Substitutions in a nanobody modelled against an actinomycete ferredoxin

The target, a ferredoxin from Actinomycetes: MARWSLEVDRDTCVGSGMCVSIAPDHFRLDAGTAEPVDGSVDPDDAVLEAAESCPMEAILVRDAAGERLAPEL

The starting binder, a 126-residue nanobody: QVQLVESGGGSVQAGGSLRLSCAASGNVSSIAAFGWFRQAPGKEREGVAALKVRSGSTYYADSVKGRFTVSLDNAKNTVYLQMNSLKPEDTALYYCAARERLPEDRRDTRLGPLYWGQGTQVTVSA

In silico complex, binder last:
Amino acid sequence: MARWSLEVDRDTCVGSGMCVSIAPDHFRLDAGTAEPVDGSVDPDDAVLEAAESCPMEAILVRDAAGERLAPEL
Amino acid sequence: QVQLVESGGGSVQAGGSLRLSCAASGNVSSIAAFGWFRQAPGKEREGVAALKVRSGSTYYADSVKGRFTVSLDNAKNTVYLQMNSLKPEDTALYYCAARERLPEDRRDTRLGPLYWGQGTQVTVSA
Repeated sequence: MARWSLEVDRDTCVGSGMCVSIAPDHFRLDAGTAEPVDGSVDPDDAVLEAAESCPMEAILVRDAAGERLAPEL
Repeated sequence: QVQLVESGGGSVQAGGSLRLSCAASGNVSSIAAFGWFRQAPGKEREGVAALKVRSGSTYYADSVKGRFTVSLDNAKNTVYLQMNSLKPEDTALYYCAARERLPEDRRDTRLGPLYWGQGTQVTVSA
């Protein structure tokens, strides 16, 4: 069961809480900025959806081998 | 390396319009998205609008939806923010931002760099 990694530029998700709305188990708002709850996660399509929905591409998701899963388009 | 230069800010009465410009120069072919942000004194910076370069998809904050329009002129590498029906609460320093997306086959698979402009002031009087 390979875990994915999340990287977030905390100040650039223009959707203010969109990633939290899409993947509430994996993102939270802190002082008005989104951040990952945990940078290492079990595979979850909601995480990919959050990353693809980020207009400024502020969320990066990698597989266990380090390859980018999202954003992809 | 990308440079962003905003222009078009100024003072306007409520109900008026302004058009902001953000000219991008340097290695612009790798830019995946442009965004407009704003920050009023004592408030946190907030996203206003964004545009994904490849798809043309746009995003707007609820507070500006229907009043603001983001667009891109690829030939000039310039993104615009048309601001109509301006309100005093739109008063802020407006920043242009650009997100680079690195090629996946590079060894560096980190989140792409984000570039910021210097900001342009918009003041809307009652």

Residues are numbered sequentially along each chain, so the nanobody positions follow no antibody convention. All structures and binding outcomes here were computed, and none has been tested by experiment.

The site consisted mostly of loops. In the starting model, binder residues A33, F37, A50 and Y59 covered a largely nonpolar patch around target V14, P55 and M56. The binder's CDR3 reached the acidic D9 and E57 of the target, the strand carrying L60 and R62, and the C-terminal stretch around E67 and R68. Each mutant was made from the working design, meaning the best one so far, and compared with it.

1. Predicted binding by the R101W mutant trailed that of the starting design. In CDR3, R101 had formed a salt bridge with target E57 and rested against target R68, despite their like charges. Tryptophan removed that repulsion but could not pair with the carboxylate, and the mutant could not be placed reliably on the target. The lost charge or the bulky ring may have been responsible, and R101 was kept.

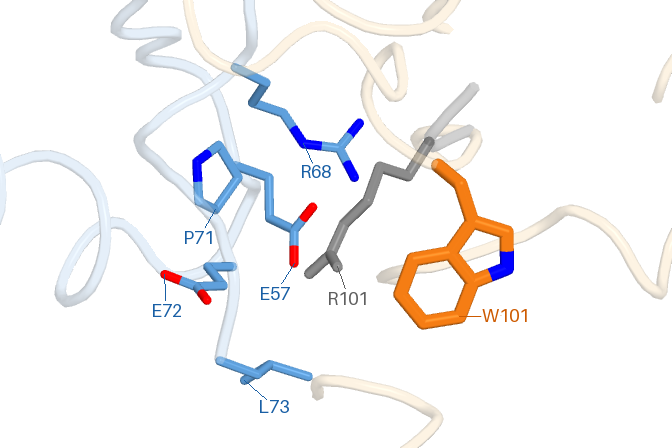
R101W, with the mutant laid onto the earlier pose near target E57, R68 and L73; the old side chain is gray, the new one orange and the target's residues blue. In every panel, a dashed line is a polar contact in that particular model; the text follows the consensus of the predictions, so the two can differ.

2. R99H presumably made the nanobody an inferior binder, going by the prediction. R99, also in CDR3, had made a salt bridge with target D9 and hydrogen bonds to T12 and the backbone of M56. Histidine is shorter and mostly neutral, so it probably could not span those partners. The model settled on no dependable binding mode, and the arginine stayed.

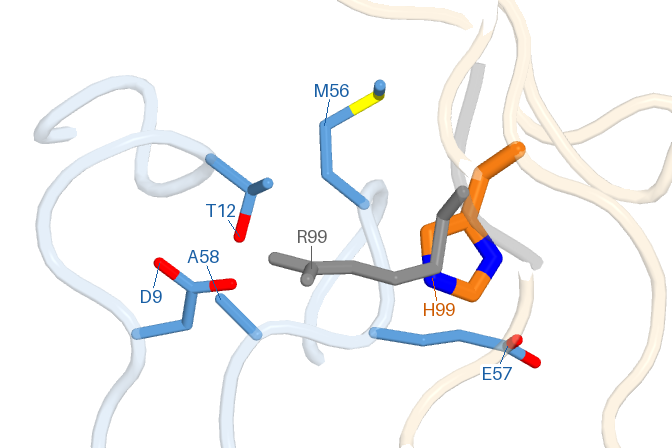
R99H beside target D9, T12 and M56.

3. What T109S did, basically, was boost predicted binding. T109 in CDR3 had hydrogen-bonded to target R62 through both backbone and side chain. Serine kept the backbone bond, while its side chain lay against target R68 and bonded to that residue's backbone. Removing the methyl group seemed to let the hydroxyl approach the target's C-terminal loop more closely. This mutant became the working design.

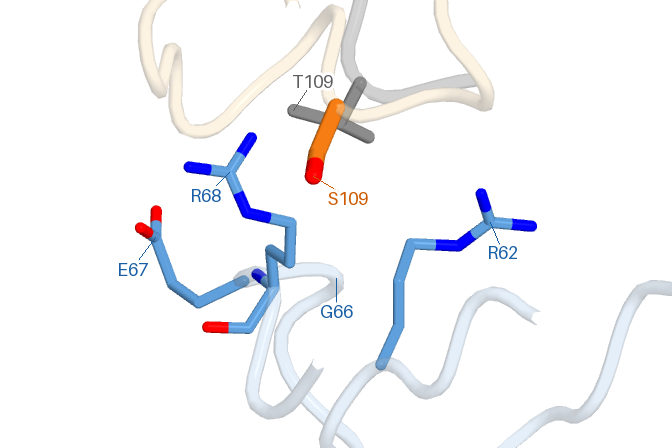
T109S among target R62, G66, E67 and R68.

4. With R110F, the binder was expected to hold the target less avidly. R110 in CDR3 had only grazed target L60 and R62, and phenylalanine did little more, also brushing E7. Elsewhere, binder Y59 gained contact with target M18, but S109 lost its bond to the R68 backbone. The ring may have disturbed its neighbour without finding a useful surface of its own, and it was not retained.

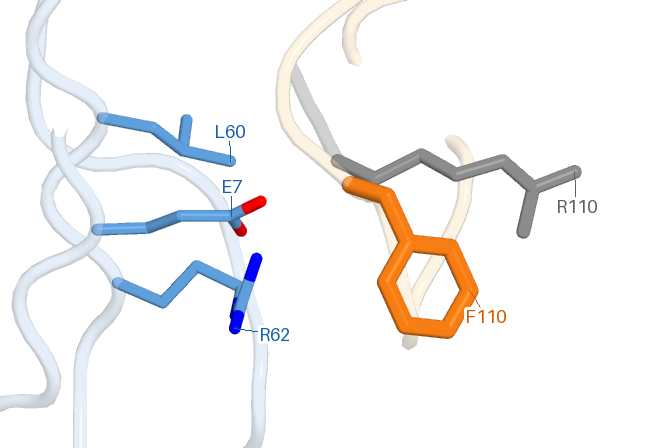
R110F near target E7, L60 and R62.

5. Combining L102P, E104R and L114I in CDR3 gave predicted binding that far surpassed that of the working design. P102 lay against target R68, giving up the backbone hydrogen bond that leucine had made there. E104 had sat close to the like-charged target E67, whereas R104 leaned on L73. I114 touched target T12 just as leucine had. Around them the loop rearranged: binder P103 and R106 made backbone hydrogen bonds with target R68, and R107 met E67. Binder R101 let go of target E57 and R68, and R99 lost some packing against D9. A stiffer loop and relief of charge repulsion were both plausible reasons for the gain, but no single substitution could be credited. All three were carried forward.

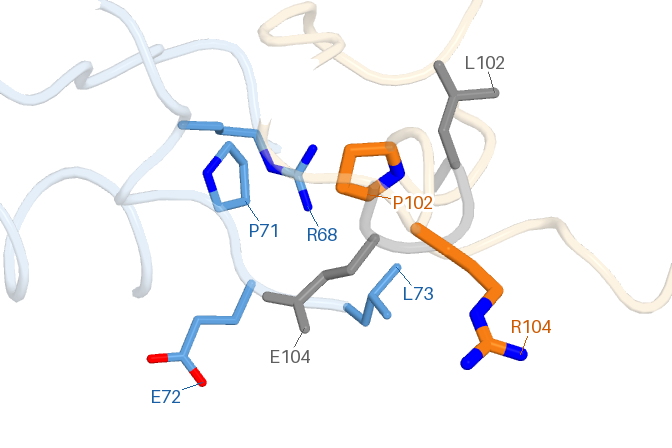
E104R and L102P, with the old binder laid onto the new pose, near target R68, P71, E72 and L73.

6. Together, Y59N, R99I and R106Q presumably made the binder far inferior to the working design in the model. Y59 in CDR2 had covered target V14, S16 and P55, R99 had tied together D9, T12 and M56, and R106 had run alongside R68. The mutant had no trustworthy pose. Losing an aromatic surface and a polar anchor at once probably accounted for much of this, although the three effects could not be separated. None was kept.

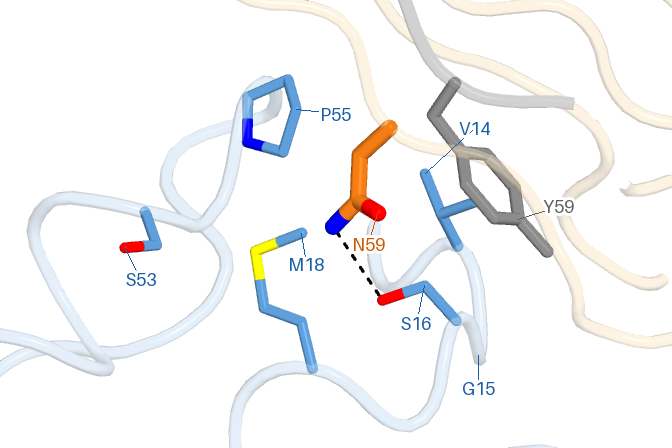
Y59N near target V14, S16 and P55.

7. What A32K, R104L and D108Y did as a set was reduce predicted binding. A32 in CDR1 had scarcely reached target E57, while lysine formed a salt bridge with it and bonded to the E72 backbone. L104 stayed on target L73, and Y108 traded a marginal contact with R68 for one with G66. Binder P102 gained contact with target L73, but P103 lost its bond to R68, R54 its bond to the L73 backbone, and R99 its packing against M56. Those losses may have outweighed the new ion pair, though it was unclear which substitution caused them. The set was dropped.

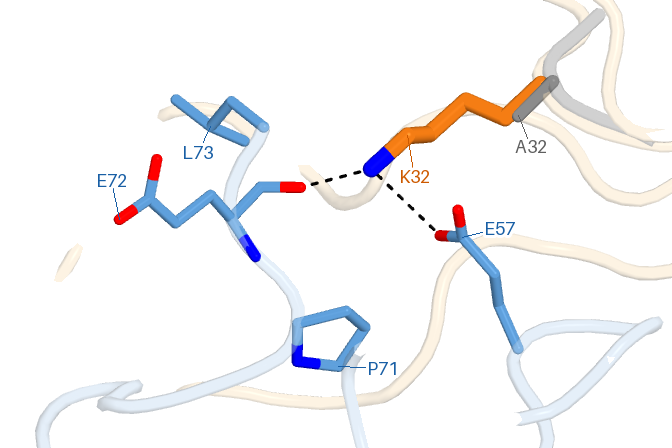
A32K near target E57, P71, E72 and L73.

8. With R99W, the prediction was for far less avid binding. Tryptophan has no positive charge for target D9, and its rigid ring could hardly copy the hydrogen bonds that arginine made to T12 and the M56 backbone. No convincing complex emerged, which suggested that filling the space was not enough. R99 remained.

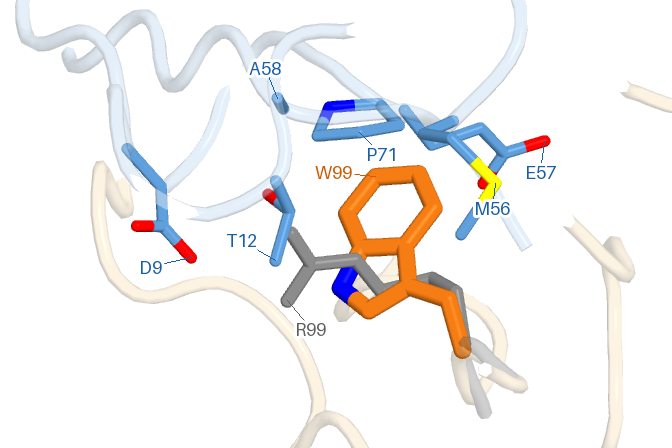
R99W, with the mutant laid onto the earlier pose, near target D9, T12, M56 and E57.

9. Predicted binding by R99H, now made in the remodelled CDR3, fell far behind that of the working design. This time there was a pose to inspect. Histidine hydrogen-bonded to the backbone of target M56 and E57, but the D9 salt bridge and the T12 bond were gone. Like the other replacements at this position, it pointed to a need for arginine's reach and charge, and it was discarded.

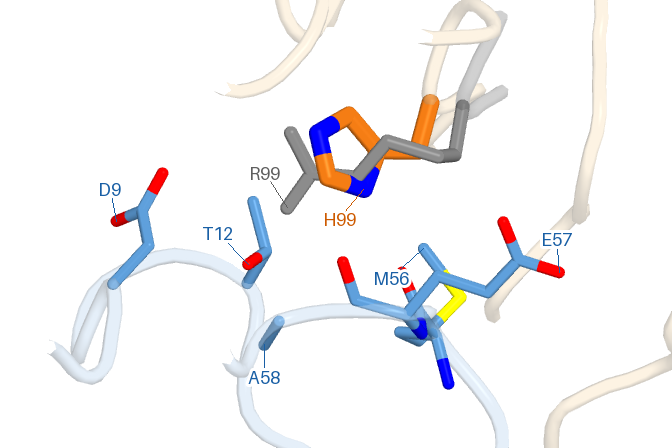
R99H among target D9, T12, M56 and E57.

10. In the calculation, P102E made the binder inferior to the working design. Proline had rested on target R68, but glutamate lay against L73 and did not pair with that arginine. Binder R101 regained its salt bridge with target E57 and found contacts with R68 and L73, while P103 lost its bond to R68, R54 its bond to L73, and R99 its packing against M56. Proline probably held the loop in a shape that was worth more than the recovered salt bridge, and it was kept.

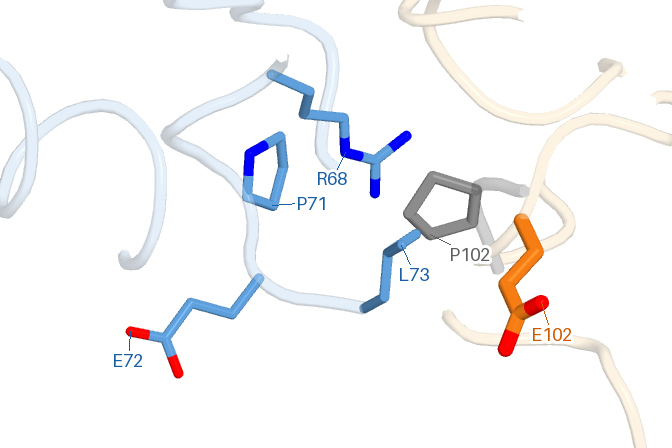
P102E near target R68, P71, E72 and L73.

11. P103V basically left predicted binding as it was. Both residues hydrogen-bonded to target R68 through their backbone, so the side chain apparently mattered little in this exchange. With nothing gained, P103 stayed in the working design.

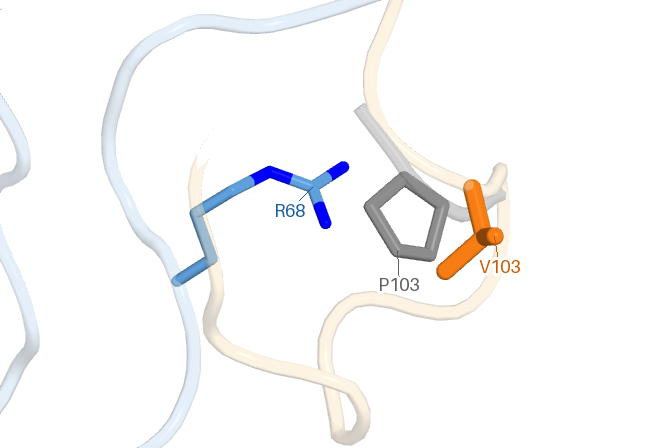
P103V beside target R68.

12. With A33L, the modelled binder may well have bound less avidly. A33 in CDR1 had sat against target M56. Leucine reached E57 as well, and binder F37 also came into contact with M56, but R99 lost its own packing there and R54 lost its bond to target L73. The larger side chain probably crowded a spot that was already adequately filled, so alanine was retained.

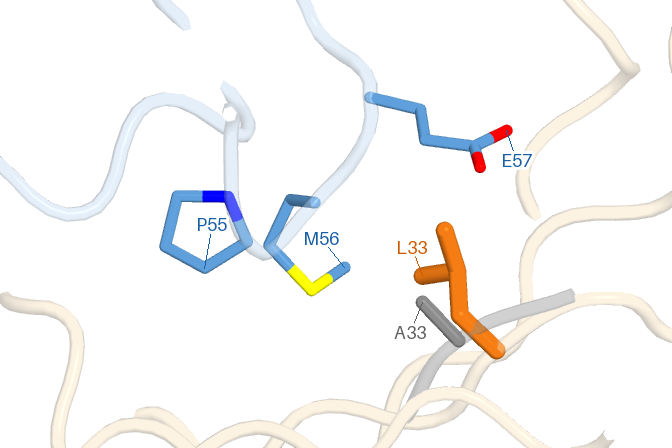
A33L against target P55, M56 and E57.

13. Binding by the L111R mutant was predicted to trail that of the working design by a wide margin. L111 in CDR3 had nestled among target A58, L60 and P71. Arginine made a salt bridge with target E7, bonded to the A58 backbone and lay along D9 and L60, but lost P71. The new polar contacts apparently could not pay for putting a charge where leucine had covered a nonpolar patch. L111 stayed.

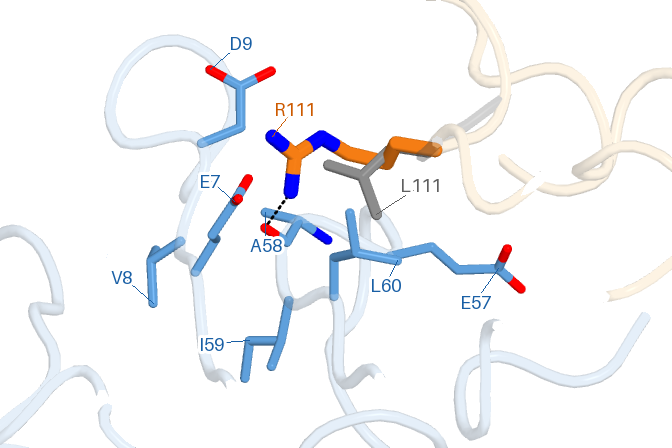
L111R near target E7, D9, A58 and L60.

14. S109T, which restored the original residue, presumably left a far inferior binder, to judge from the model. By now S109 hydrogen-bonded to target R62 and the G66 backbone and fitted against R62, E67 and R68. Threonine kept the R62 and E67 contacts but lost G66 and R68. Binder P102 picked up target P71, and R54 lost its bond to L73. As in mutant 3, the methyl group seemed to obstruct a close fit to this loop, and serine was kept.

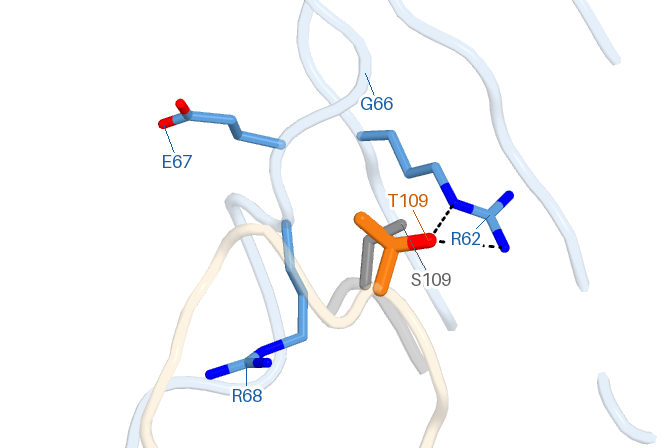
S109T among target R62, G66, E67 and R68.

15. What R104I did to predicted binding was essentially nothing. Isoleucine leaned on target L73 as arginine had, suggesting that this contact did not need a positive charge. Binder R54 lost its bond to the L73 backbone at no evident cost, which made that bond a weak explanation for the earlier declines. The working design kept R104.

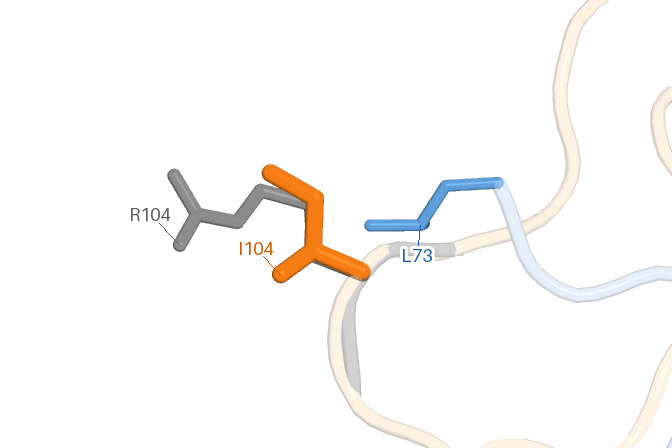
R104I beside target L73.

16. With R104K, D105P and R106K, the binder was computed to hold the target less avidly. K104 left target L73 and only skimmed R68, while position 105 remained peripheral. K106 kept the backbone pairing with target R68 and gained a salt bridge with E72, but no longer lay against R68. Lost packing or a proline-imposed change in the loop could have explained the decline, and the combination did not distinguish them. It was not carried forward.

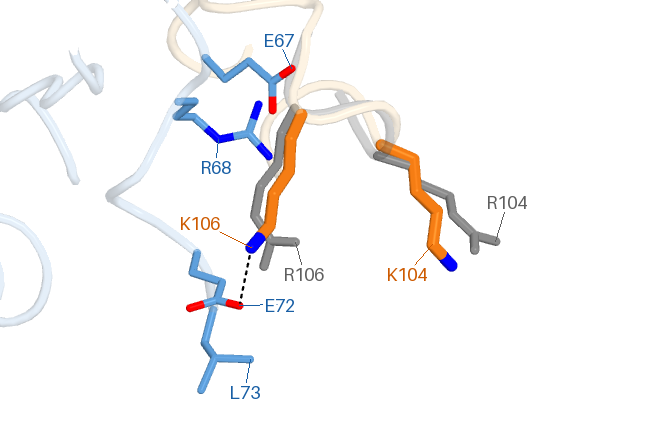
R106K and R104K near target E67, R68, E72 and L73.

17. Predicted binding by the A32K mutant far surpassed that of the working design. Where alanine had hardly reached the target, lysine formed a salt bridge with E57, hydrogen-bonded to the E72 backbone and lay against L73. Binder P102 also gained contact with target E72 and L73, and only the bond from R54 to L73 was lost. The lysine apparently supplied the partner that E57 had lacked since R101 moved away. Its success alone implied that the decline in mutant 7 came from R104L, D108Y or their combination with it. A32K was adopted.

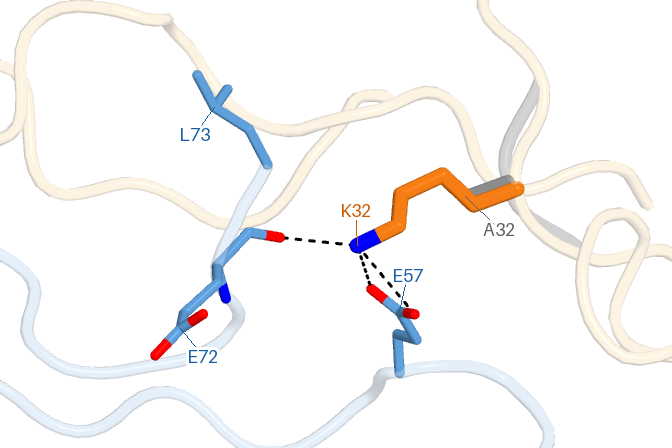
A32K among target E57, E72 and L73.

The best design overall carried A32K, L102P, E104R, T109S and L114I. It had a confidently modelled interface and was predicted to bind far better than the start.

Its sequence: QVQLVESGGGSVQAGGSLRLSCAASGNVSSIKAFGWFRQAPGKEREGVAALKVRSGSTYYADSVKGRFTVSLDNAKNTVYLQMNSLKPEDTALYYCAARERPPRDRRDSRLGPIYWGQGTQVTVSA

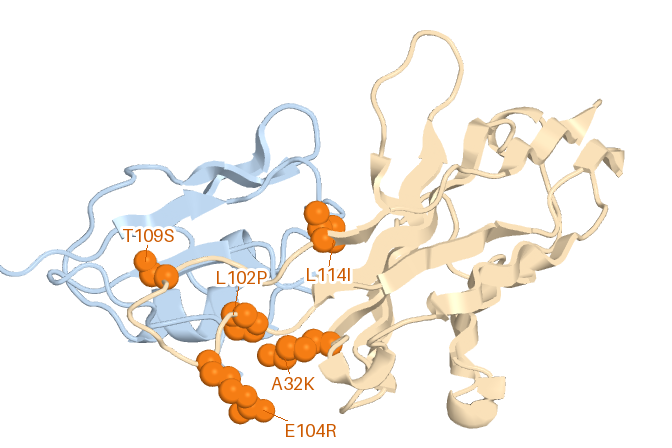
The whole final complex, with the target pale blue, the binder pale orange and the side chains that differ from the start as orange spheres.

Against this target, the predictions favored long, positive side chains placed to meet particular carboxylates: binder R99 for target D9, with further bonds to T12 and M56, and binder K32 for target E57. They favored nonpolar cover elsewhere, with binder L111 on target A58, L60 and P71, and a small residue at binder position 33 against M56. Binder F37 and Y59 covered the area around target V14, although neither was tested alone. Along the target's C-terminal loop, the preference was for serine at binder position 109, proline at 102, and a CDR3 backbone able to hydrogen-bond with R68. Position 103 tolerated valine, and 104 tolerated isoleucine.

The changes to avoid, by these predictions, were replacing R99, adding bulk at 33 or 109, placing an aromatic ring at 101 or 110, and introducing glutamate at 102 or arginine at 111. A new salt bridge was favored when the surrounding fit survived, and it did not make up for lost packing or a disturbed loop.